# A nanobody against a DUF427 domain-containing protein from Aureimonas

Target sequence: MTMSQSEQSVRVERAVGSVVVKHHDAVIAASKAALVVHGEREAPIYYLPRQDVYFEQMTAAELPGRGAPDDRSWFSVTASGGGLDHAAWVLRRPEGELAAVEGYVGFDPDKLSVMAD

Starting nanobody, numbered sequentially along the chain: QVQLQESGGGLVQAGDSLRLSCAASGRTSIIGVMGWFRQAPGKEREFVAGILVSSGSTHYADFVKGRFTISRDNVKNTVYLQMNSLKPEDTAVYYCAADPVDWISDRPSGYNYWGQGTQVTVSS

Predicted starting complex, target first:
């Protein structure tokens, strides 16, 4: 259920405990230093430090369409049967509240299993 | 996952040239960008030059214009920095950097993999 609108639009906090990102049985990323972003989408978005991400489980992807914003670099997940187009991203020059996730990888919770303690 | 090894640093006179090399090993197929940063004592690490693996497109910091050239040998997974017309202000430790993202960031936070650095000292 969505409240009316986020009063602060975007808020970044430290995730409590460990966060694991999976596709089926494949671990895509796991970190004790994740950040969680509220207000970017209805669901919280987890961002994990690059060093905690298994990039061999993903491949760089082009922007998802002509005219798509170029504010981020995309990855498609290839592990465990593959086929998850544009499931992860890195913000290129995040500003405002999102500056805190510069250098982190964000994961789409509709496409990947994001398990947080 | 990726290891980077710089070489080619040293002590030279102002006006001299040097060529730095950075060899990548390990899971090099995931690399989308490689670049060079430098750090003088007491200063922050600053961007020098970057190159995209797929396209070969390059970008340089403003202070470099015309003096340094970045290039890459795809077969050897090695990136080079040709530094000409060196000045004492170029004295620094030069670091090779790489990242899976296909985009040249001018900030250290944009790169996951780093070499140990190679010292370049330019005397007047």
């Amino acid at each position: 259920m969505t409240m009316s609108q986020s009063e602060q639009s975007v808020r970044v906090e430290r995730a409590v405990g460990s966060v694991v990102v999976k596709h089926h049985d494949a671990v895509i990323a796991a970190s004790k230093a994740a950040l969680v972003v509220h207000g970017e989408r209805e669901a919280p978005i987890y961002y994990l430090p690059r060093q905690d991400v298994y990039f061999e489980q993903m491949t760089a992807a082009e922007l998802p369409g002509r005219g798509a914003p170029d504010d981020r670099s995309w990855f498609s997940v290839t592990a465990s049967g593959g086929g998850l187009d544009h499931a992860a991203w890195v913000l290129r020059r995040p500003e405002g509240e999102l500056a805190a996730v510069e250098g982190y990888v964000g994961f789409d919770p509709d496409k990947l299993s994001v398990m947080a303690d | 996952q990726v290891q980077l090894q710089e070489s080619g640093g040293g002590l030279v006179q102002a006006g001299d040239s040097l060529r730095l090399s950075c060899a990548a090993s390990g899971r090099t197929s995931i690399i989308g960008v490689m670049g060079w940063f430098r750090q003088a004592p007491g200063k922050e690490r600053e961007f020098v030059a970057g190159i995209l693996v797929s396209s070969g497109s390059t970008h340089y910091a403003d202070f470099v214009k015309g003096r340094f050239t970045i290039s890459r040998d795809n077969v050897k997974n090695t990136v080079y920095l040709q530094m000409n017309s060196l000045k004492p202000e170029d004295t620094a430790v030069y670091y090779c950097a790489a990242d899976p993202v296909d985009w040249i960031s001018d900030r250290p936070s944009g790169y996951n993999y780093w070499g140990q650095g190679t010292q370049v000292t330019v005397s007047s």

Every structure and binding effect described here was predicted by computation, and none was measured.

## CDR1 and CDR3

Under I30V+R107K+Y111N, predicted affinity moved downward from that of the template, our best design so far, here the starting nanobody. In the binder's CDR1, Ile30 had rested against the target's helical Phe55 and Glu56. In CDR3, Arg107 had formed a salt bridge with target Glu102, and Tyr111 had grazed target Arg50. The mutant could not be placed reliably, so we cannot single out a substitution.

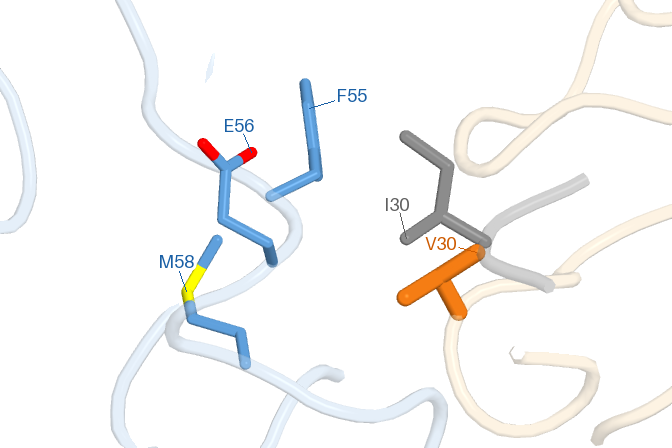
I30V beside target Phe55, Glu56 and Met58, with the old side chain gray, the new one orange and target residues blue. These views use one predicted model apiece and draw its polar contacts as dashes; some don't hold up in repeat predictions, and the text doesn't count them.

The predicted outcome for D106I, against the same template, was a large loss. Asp106 in CDR3 had paired with Arg93 in a target loop. Isoleucine offers that arginine neither charge nor a polar partner, but without a dependable model of the complex, the cause remained uncertain.

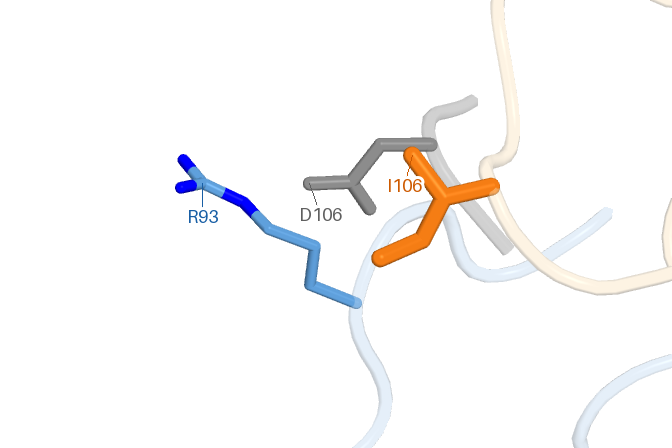
D106I beside target Arg93.

For G110F, the computation gave essentially unaltered binding. This CDR3 position kept its backbone hydrogen bond to target Arg50, and the new ring lay against Arg50 and Val90. The extra contact brought no evident benefit, so glycine stayed.

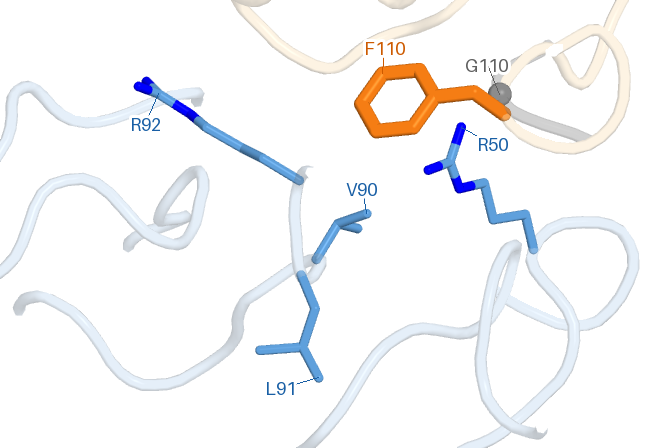
G110F with target Arg50, Val90, Leu91 and Arg92.

With P100E+V101K+Y111F included, the binder was predicted to fall far short of the template. In CDR3, Pro100 had sat against target Phe55 and Phe75, and Val101 against Ser73, Phe75 and Val90, while Tyr111 was peripheral. Charges may suit this largely nonpolar patch poorly, though no trustworthy structure emerged to test that idea.

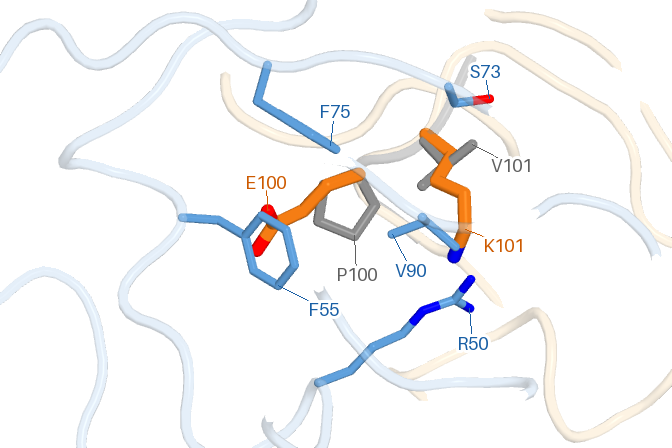
V101K and P100E laid onto the earlier design's pose, with target Arg50, Phe55, Ser73, Phe75 and Val90.

The I30T+D106S+S109D mutant showed greatly reduced predicted binding. It altered the binder's contact with the target helix, removed the charge facing Arg93, and put an acid where Ser109 had hydrogen-bonded to target Glu102. Repulsion between those acids is plausible, but the mutant's position was uncertain and the substitutions could not be separated.

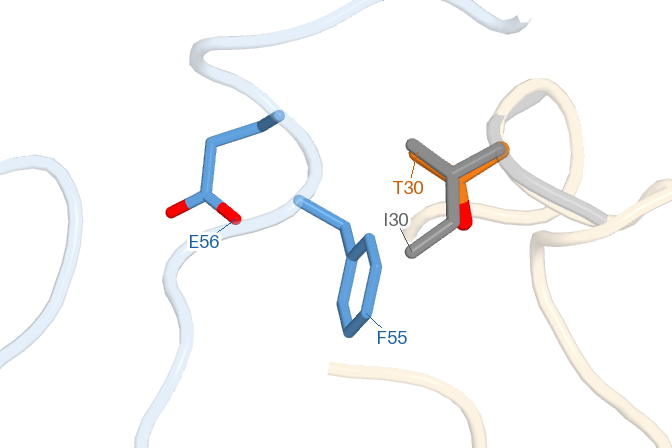
I30T laid onto the earlier design's pose, with target Phe55 and Glu56.

## Around target Ser73, Arg50 and Glu102

Under V101Q, predicted affinity moved sharply upward. Valine had only nestled against the target's strands. Glutamine kept contact with Ser73 and Val90 and added a hydrogen bond to Ser73, although the Phe75 contact and binder Gly110's bond to Arg50 disappeared. A neutral amide probably suited the serine hydroxyl better than a hydrocarbon did, and this mutant became the template.

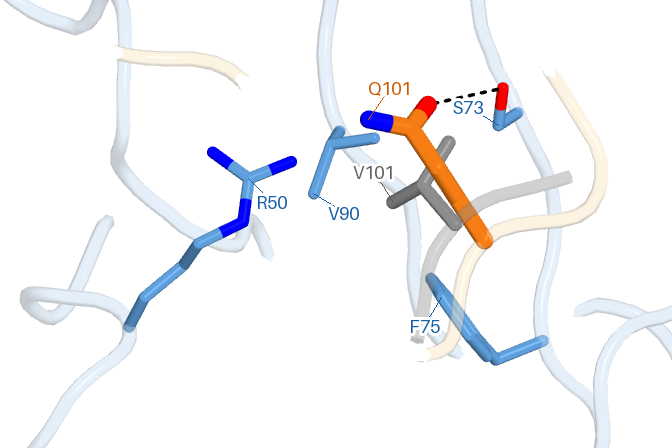
V101Q with target Arg50, Ser73, Phe75 and Val90.

For N112M, the predicted outcome against that new template was a gain. Asn112, late in CDR3, had leaned on target Arg50; methionine did so too and also reached Phe55. Its flexible, nonpolar side chain seemed well suited to spanning the arginine's stem and the aromatic ring. We carried it forward.

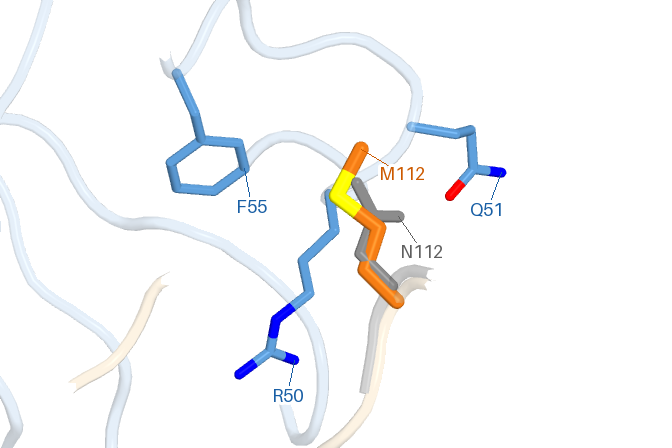
N112M with target Arg50, Gln51 and Phe55.

For R27L+W103Y+S109I, the computation gave tighter binding. In CDR1, Leu27 replaced a salt bridge to target Glu56 with simple contact. In CDR3, Tyr103 kept tryptophan's contact with target Arg92 but not Arg93, which binder Arg107 now touched. Ile109 gave up serine's hydrogen bond to Glu102, lay along target Glu102 and Gly103, and preserved a backbone bond to Arg50. Nonpolar contact may have compensated for the lost polar bonds, but the credit belonged to the set, and all three entered the template.

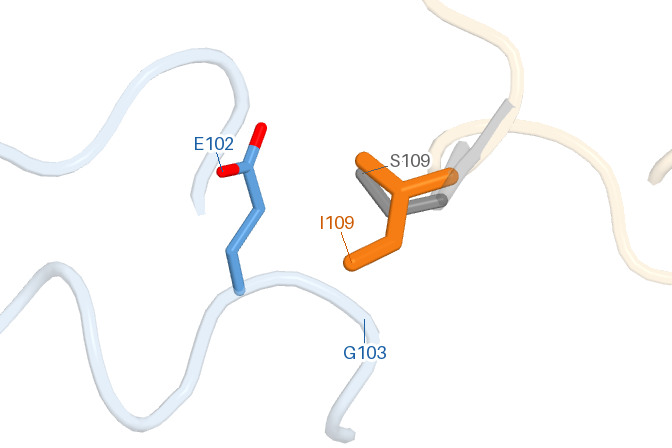
S109I beside target Glu102 and Gly103.

## Facing target Arg92 and Arg93

With Y103T included, the binder was expected to underperform the template badly. Threonine still touched target Arg92 and even gained a hydrogen bond to Ser73, so the contacts alone did not explain the drop. Perhaps a small side chain cannot cover arginine as a broad ring does.

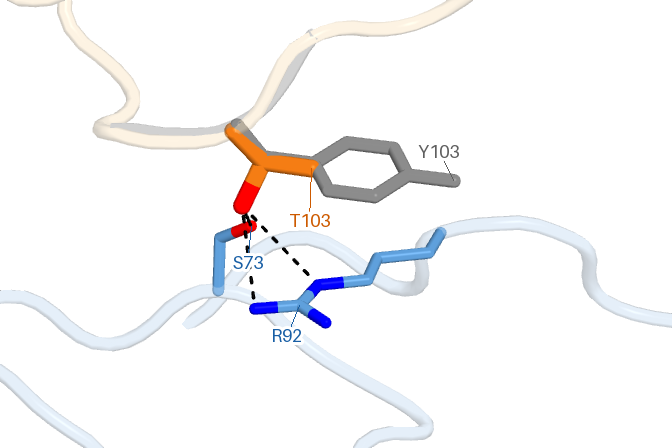
Y103T with target Ser73 and Arg92.

The Y103W mutant showed virtually unchanged predicted binding. The restored tryptophan lay against target Arg92, as tyrosine had. Either aromatic ring appeared to serve, suggesting that the earlier gain owed more to positions 27 or 109. Tyrosine stayed.

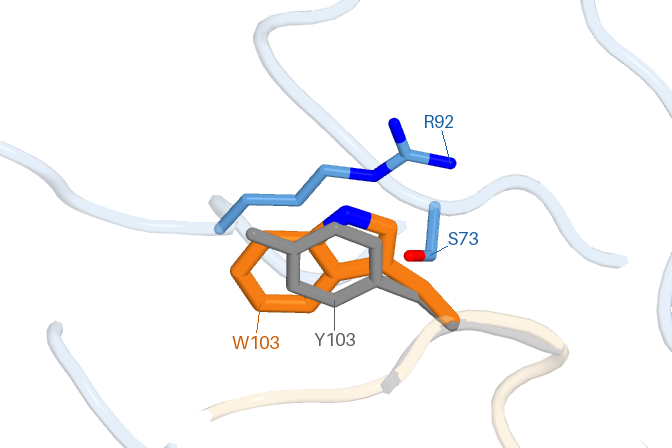
Y103W with target Ser73 and Arg92.

Under R107D, predicted affinity moved downward. Binder Arg107 had bridged to target Glu102 while touching the like-charged Arg93. Aspartate lost both contacts and set a negative charge near Glu102, which probably outweighed a new hydrogen bond from binder Tyr103 to Arg93.

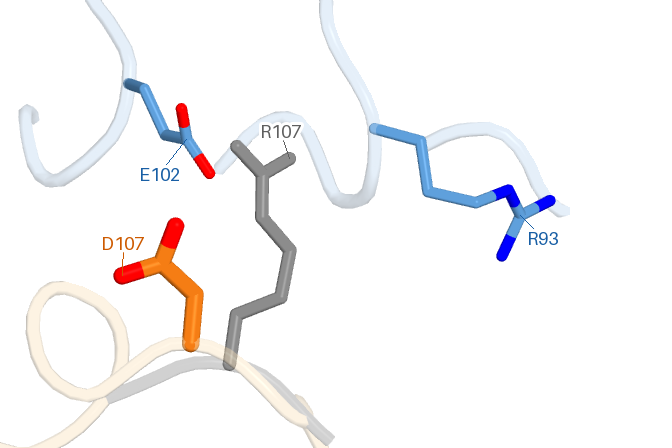
R107D with target Arg93 and Glu102.

The predicted outcome for R107Y was a loss. Tyrosine touched target Arg93 and hydrogen-bonded to it, with no charge conflict, but it could not form the salt bridge to Glu102. Since both replacements gave up that bridge, it looked like the valuable part of Arg107.

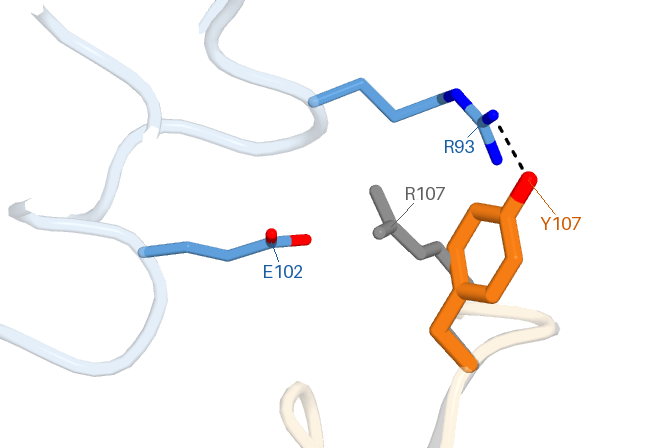
R107Y with target Arg93 and Glu102.

For D106N, the computation gave about the same binding, and aspartate stayed. Asparagine lost the salt bridge to target Arg93 and made no lasting contact. Meanwhile, binder Tyr103 gained a hydrogen bond to Arg93, and binder Arg107 no longer crowded it, which may have compensated. The bridge was apparently dispensable here, so the earlier isoleucine result may have reflected its nonpolar, branched shape or the different template.

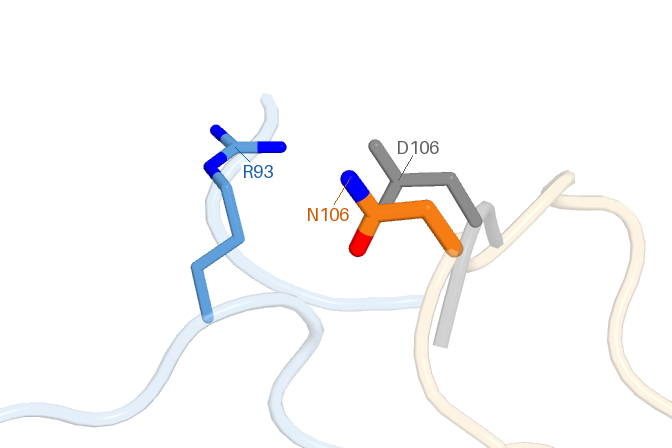
D106N beside target Arg93.

## Target Phe55, Glu56 and Phe75

With P100D+D102E+R107K included, the binder was predicted to trail the template by a wide margin. Binder Pro100 had met target Phe55 and Phe75, Asp102 had only brushed Ala60 and Arg92, and Arg107 had bridged to Glu102. An acid facing phenylalanines was again a suspect, but we had neither a reliable structure nor an isolated substitution.

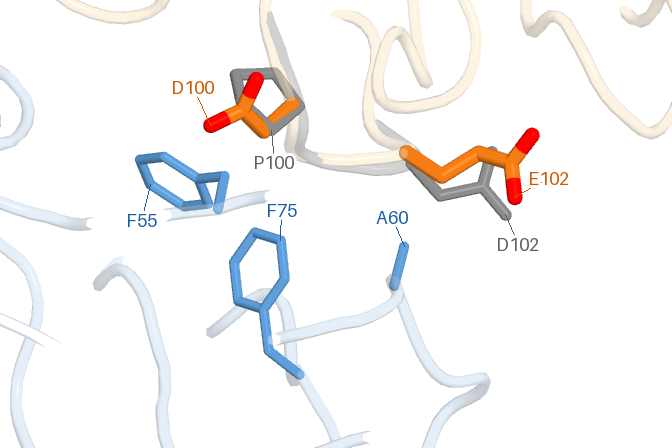
P100D and D102E laid onto the earlier design's pose, with target Phe55, Ala60 and Phe75.

The P100F mutant showed much weaker predicted binding. Phenylalanine touched the same target rings, Phe55 and Phe75, but binder Met112 lost Phe55. Binder Gln101 regained contact with Val90, and Gly110 its backbone bond to Arg50, without offsetting the loss. Nonpolar character was apparently not enough; proline's compact shape or its restraint of the loop may matter.

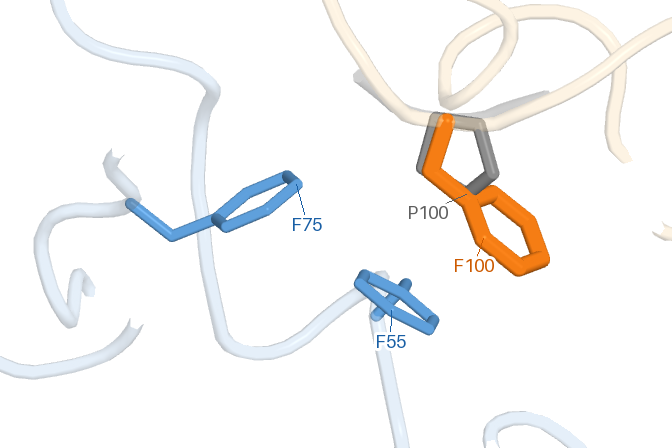
P100F with target Phe55 and Phe75.

Under L27R+I30S+G32I, all in CDR1, predicted affinity moved downward. Arg27 touched target Glu56 without recovering its salt bridge, Ser30 lost hold of Phe55 and Glu56, and Ile32 only skimmed Ala60. In CDR3, Arg107 drew against Glu102, but Pro100 lost Phe75. Thinner nonpolar coverage may explain the result, though no substitution was isolated.

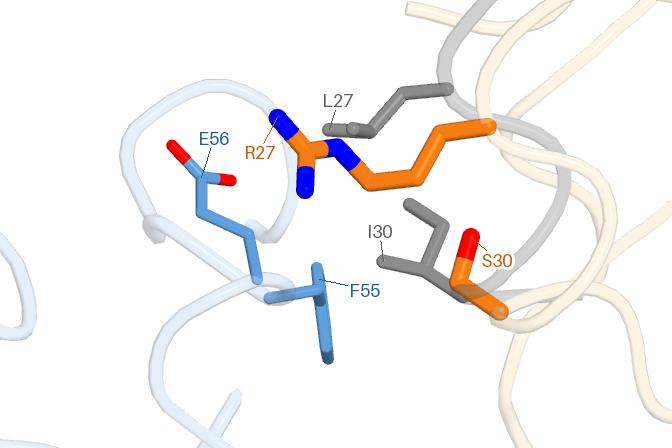
L27R and I30S beside target Phe55 and Glu56.

## The target's helix and charged loops

For I30Y+D106E+R107E, the predicted outcome was a loss. Tyr30 maintained contact with target Phe55 and Glu56, but binder Leu27 slipped off Glu56. Neither new glutamate engaged the target steadily, so the bridges to Arg93 and Glu102 vanished, while binder Tyr103 hydrogen-bonded to Arg93. The result fitted the earlier cost of replacing Arg107, without proving that cause.

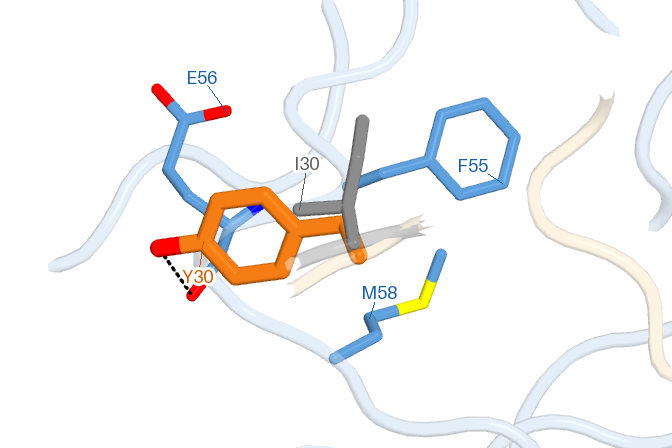
I30Y with target Phe55, Glu56 and Met58.

For L27I+D99A+Y103I, the computation gave far weaker binding. Ile27 lost target Glu56, and Ala99 in CDR3 gave up aspartate's salt bridge to Arg50. Ile103 touched target Ser73, Val90 and Arg92, while binder Gln101 shifted toward Phe75 and Val90 and lost its Ser73 hydrogen bond. Binder Asp102 bonded to Ser73 through its backbone instead. The lost bridge, the lost ring and the displaced glutamine could each have contributed.

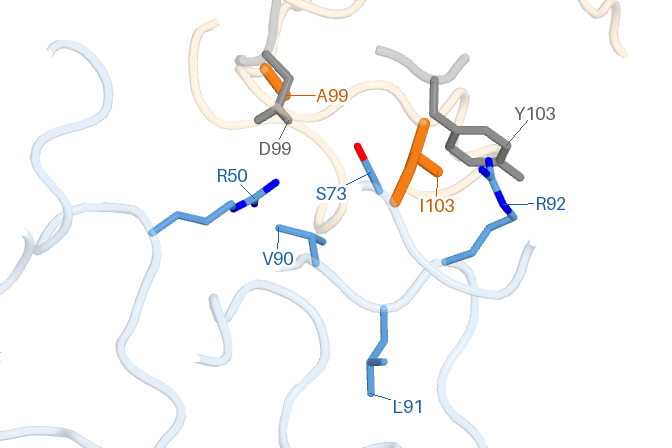
Y103I and D99A with target Arg50, Ser73, Val90, Leu91 and Arg92.

## The whole interface

The best design overall carried R27L+V101Q+W103Y+S109I+N112M. It was predicted to bind far better than the starting nanobody, with a confidently modelled interface.

Final sequence: QVQLQESGGGLVQAGDSLRLSCAASGLTSIIGVMGWFRQAPGKEREFVAGILVSSGSTHYADFVKGRFTISRDNVKNTVYLQMNSLKPEDTAVYYCAADPQDYISDRPIGYMYWGQGTQVTVSS

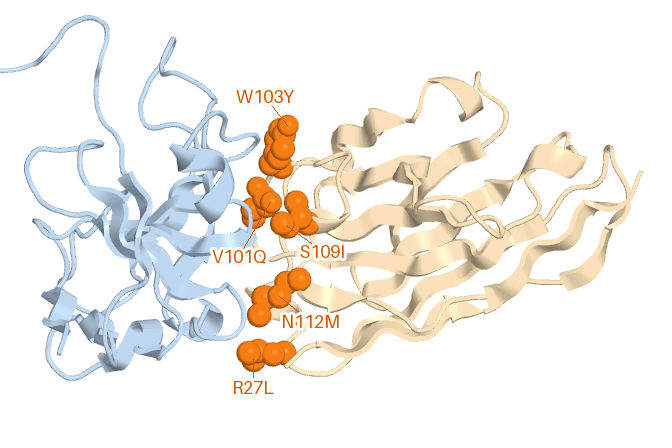
The final complex, with the target pale blue, the binder pale orange and side chains that differ from the start as orange spheres.

So what does this target want? The predictions favored an interface carried mainly by CDR3: glutamine at 101 to hydrogen-bond with target Ser73, proline at 100 against Phe55 and Phe75, and methionine at 112 across Arg50 and Phe55. They also favored an aromatic ring at 103 against Arg92, and arginine at 107 to pair with Glu102.

With less certainty, because these positions changed only in combinations, they favored binder Asp99 opposite Arg50, Leu27 and Ile30 against the target helix, and Ile109 along Glu102 and Gly103. Position 106 accepted aspartate or asparagine.

The predictions argued against a bulky ring at 100, threonine at 103, aspartate or tyrosine at 107, isoleucine at 106 in the starting design and, more tentatively, charges at 100 and 101. Added contacts alone, as at 110, did not ensure better predicted binding.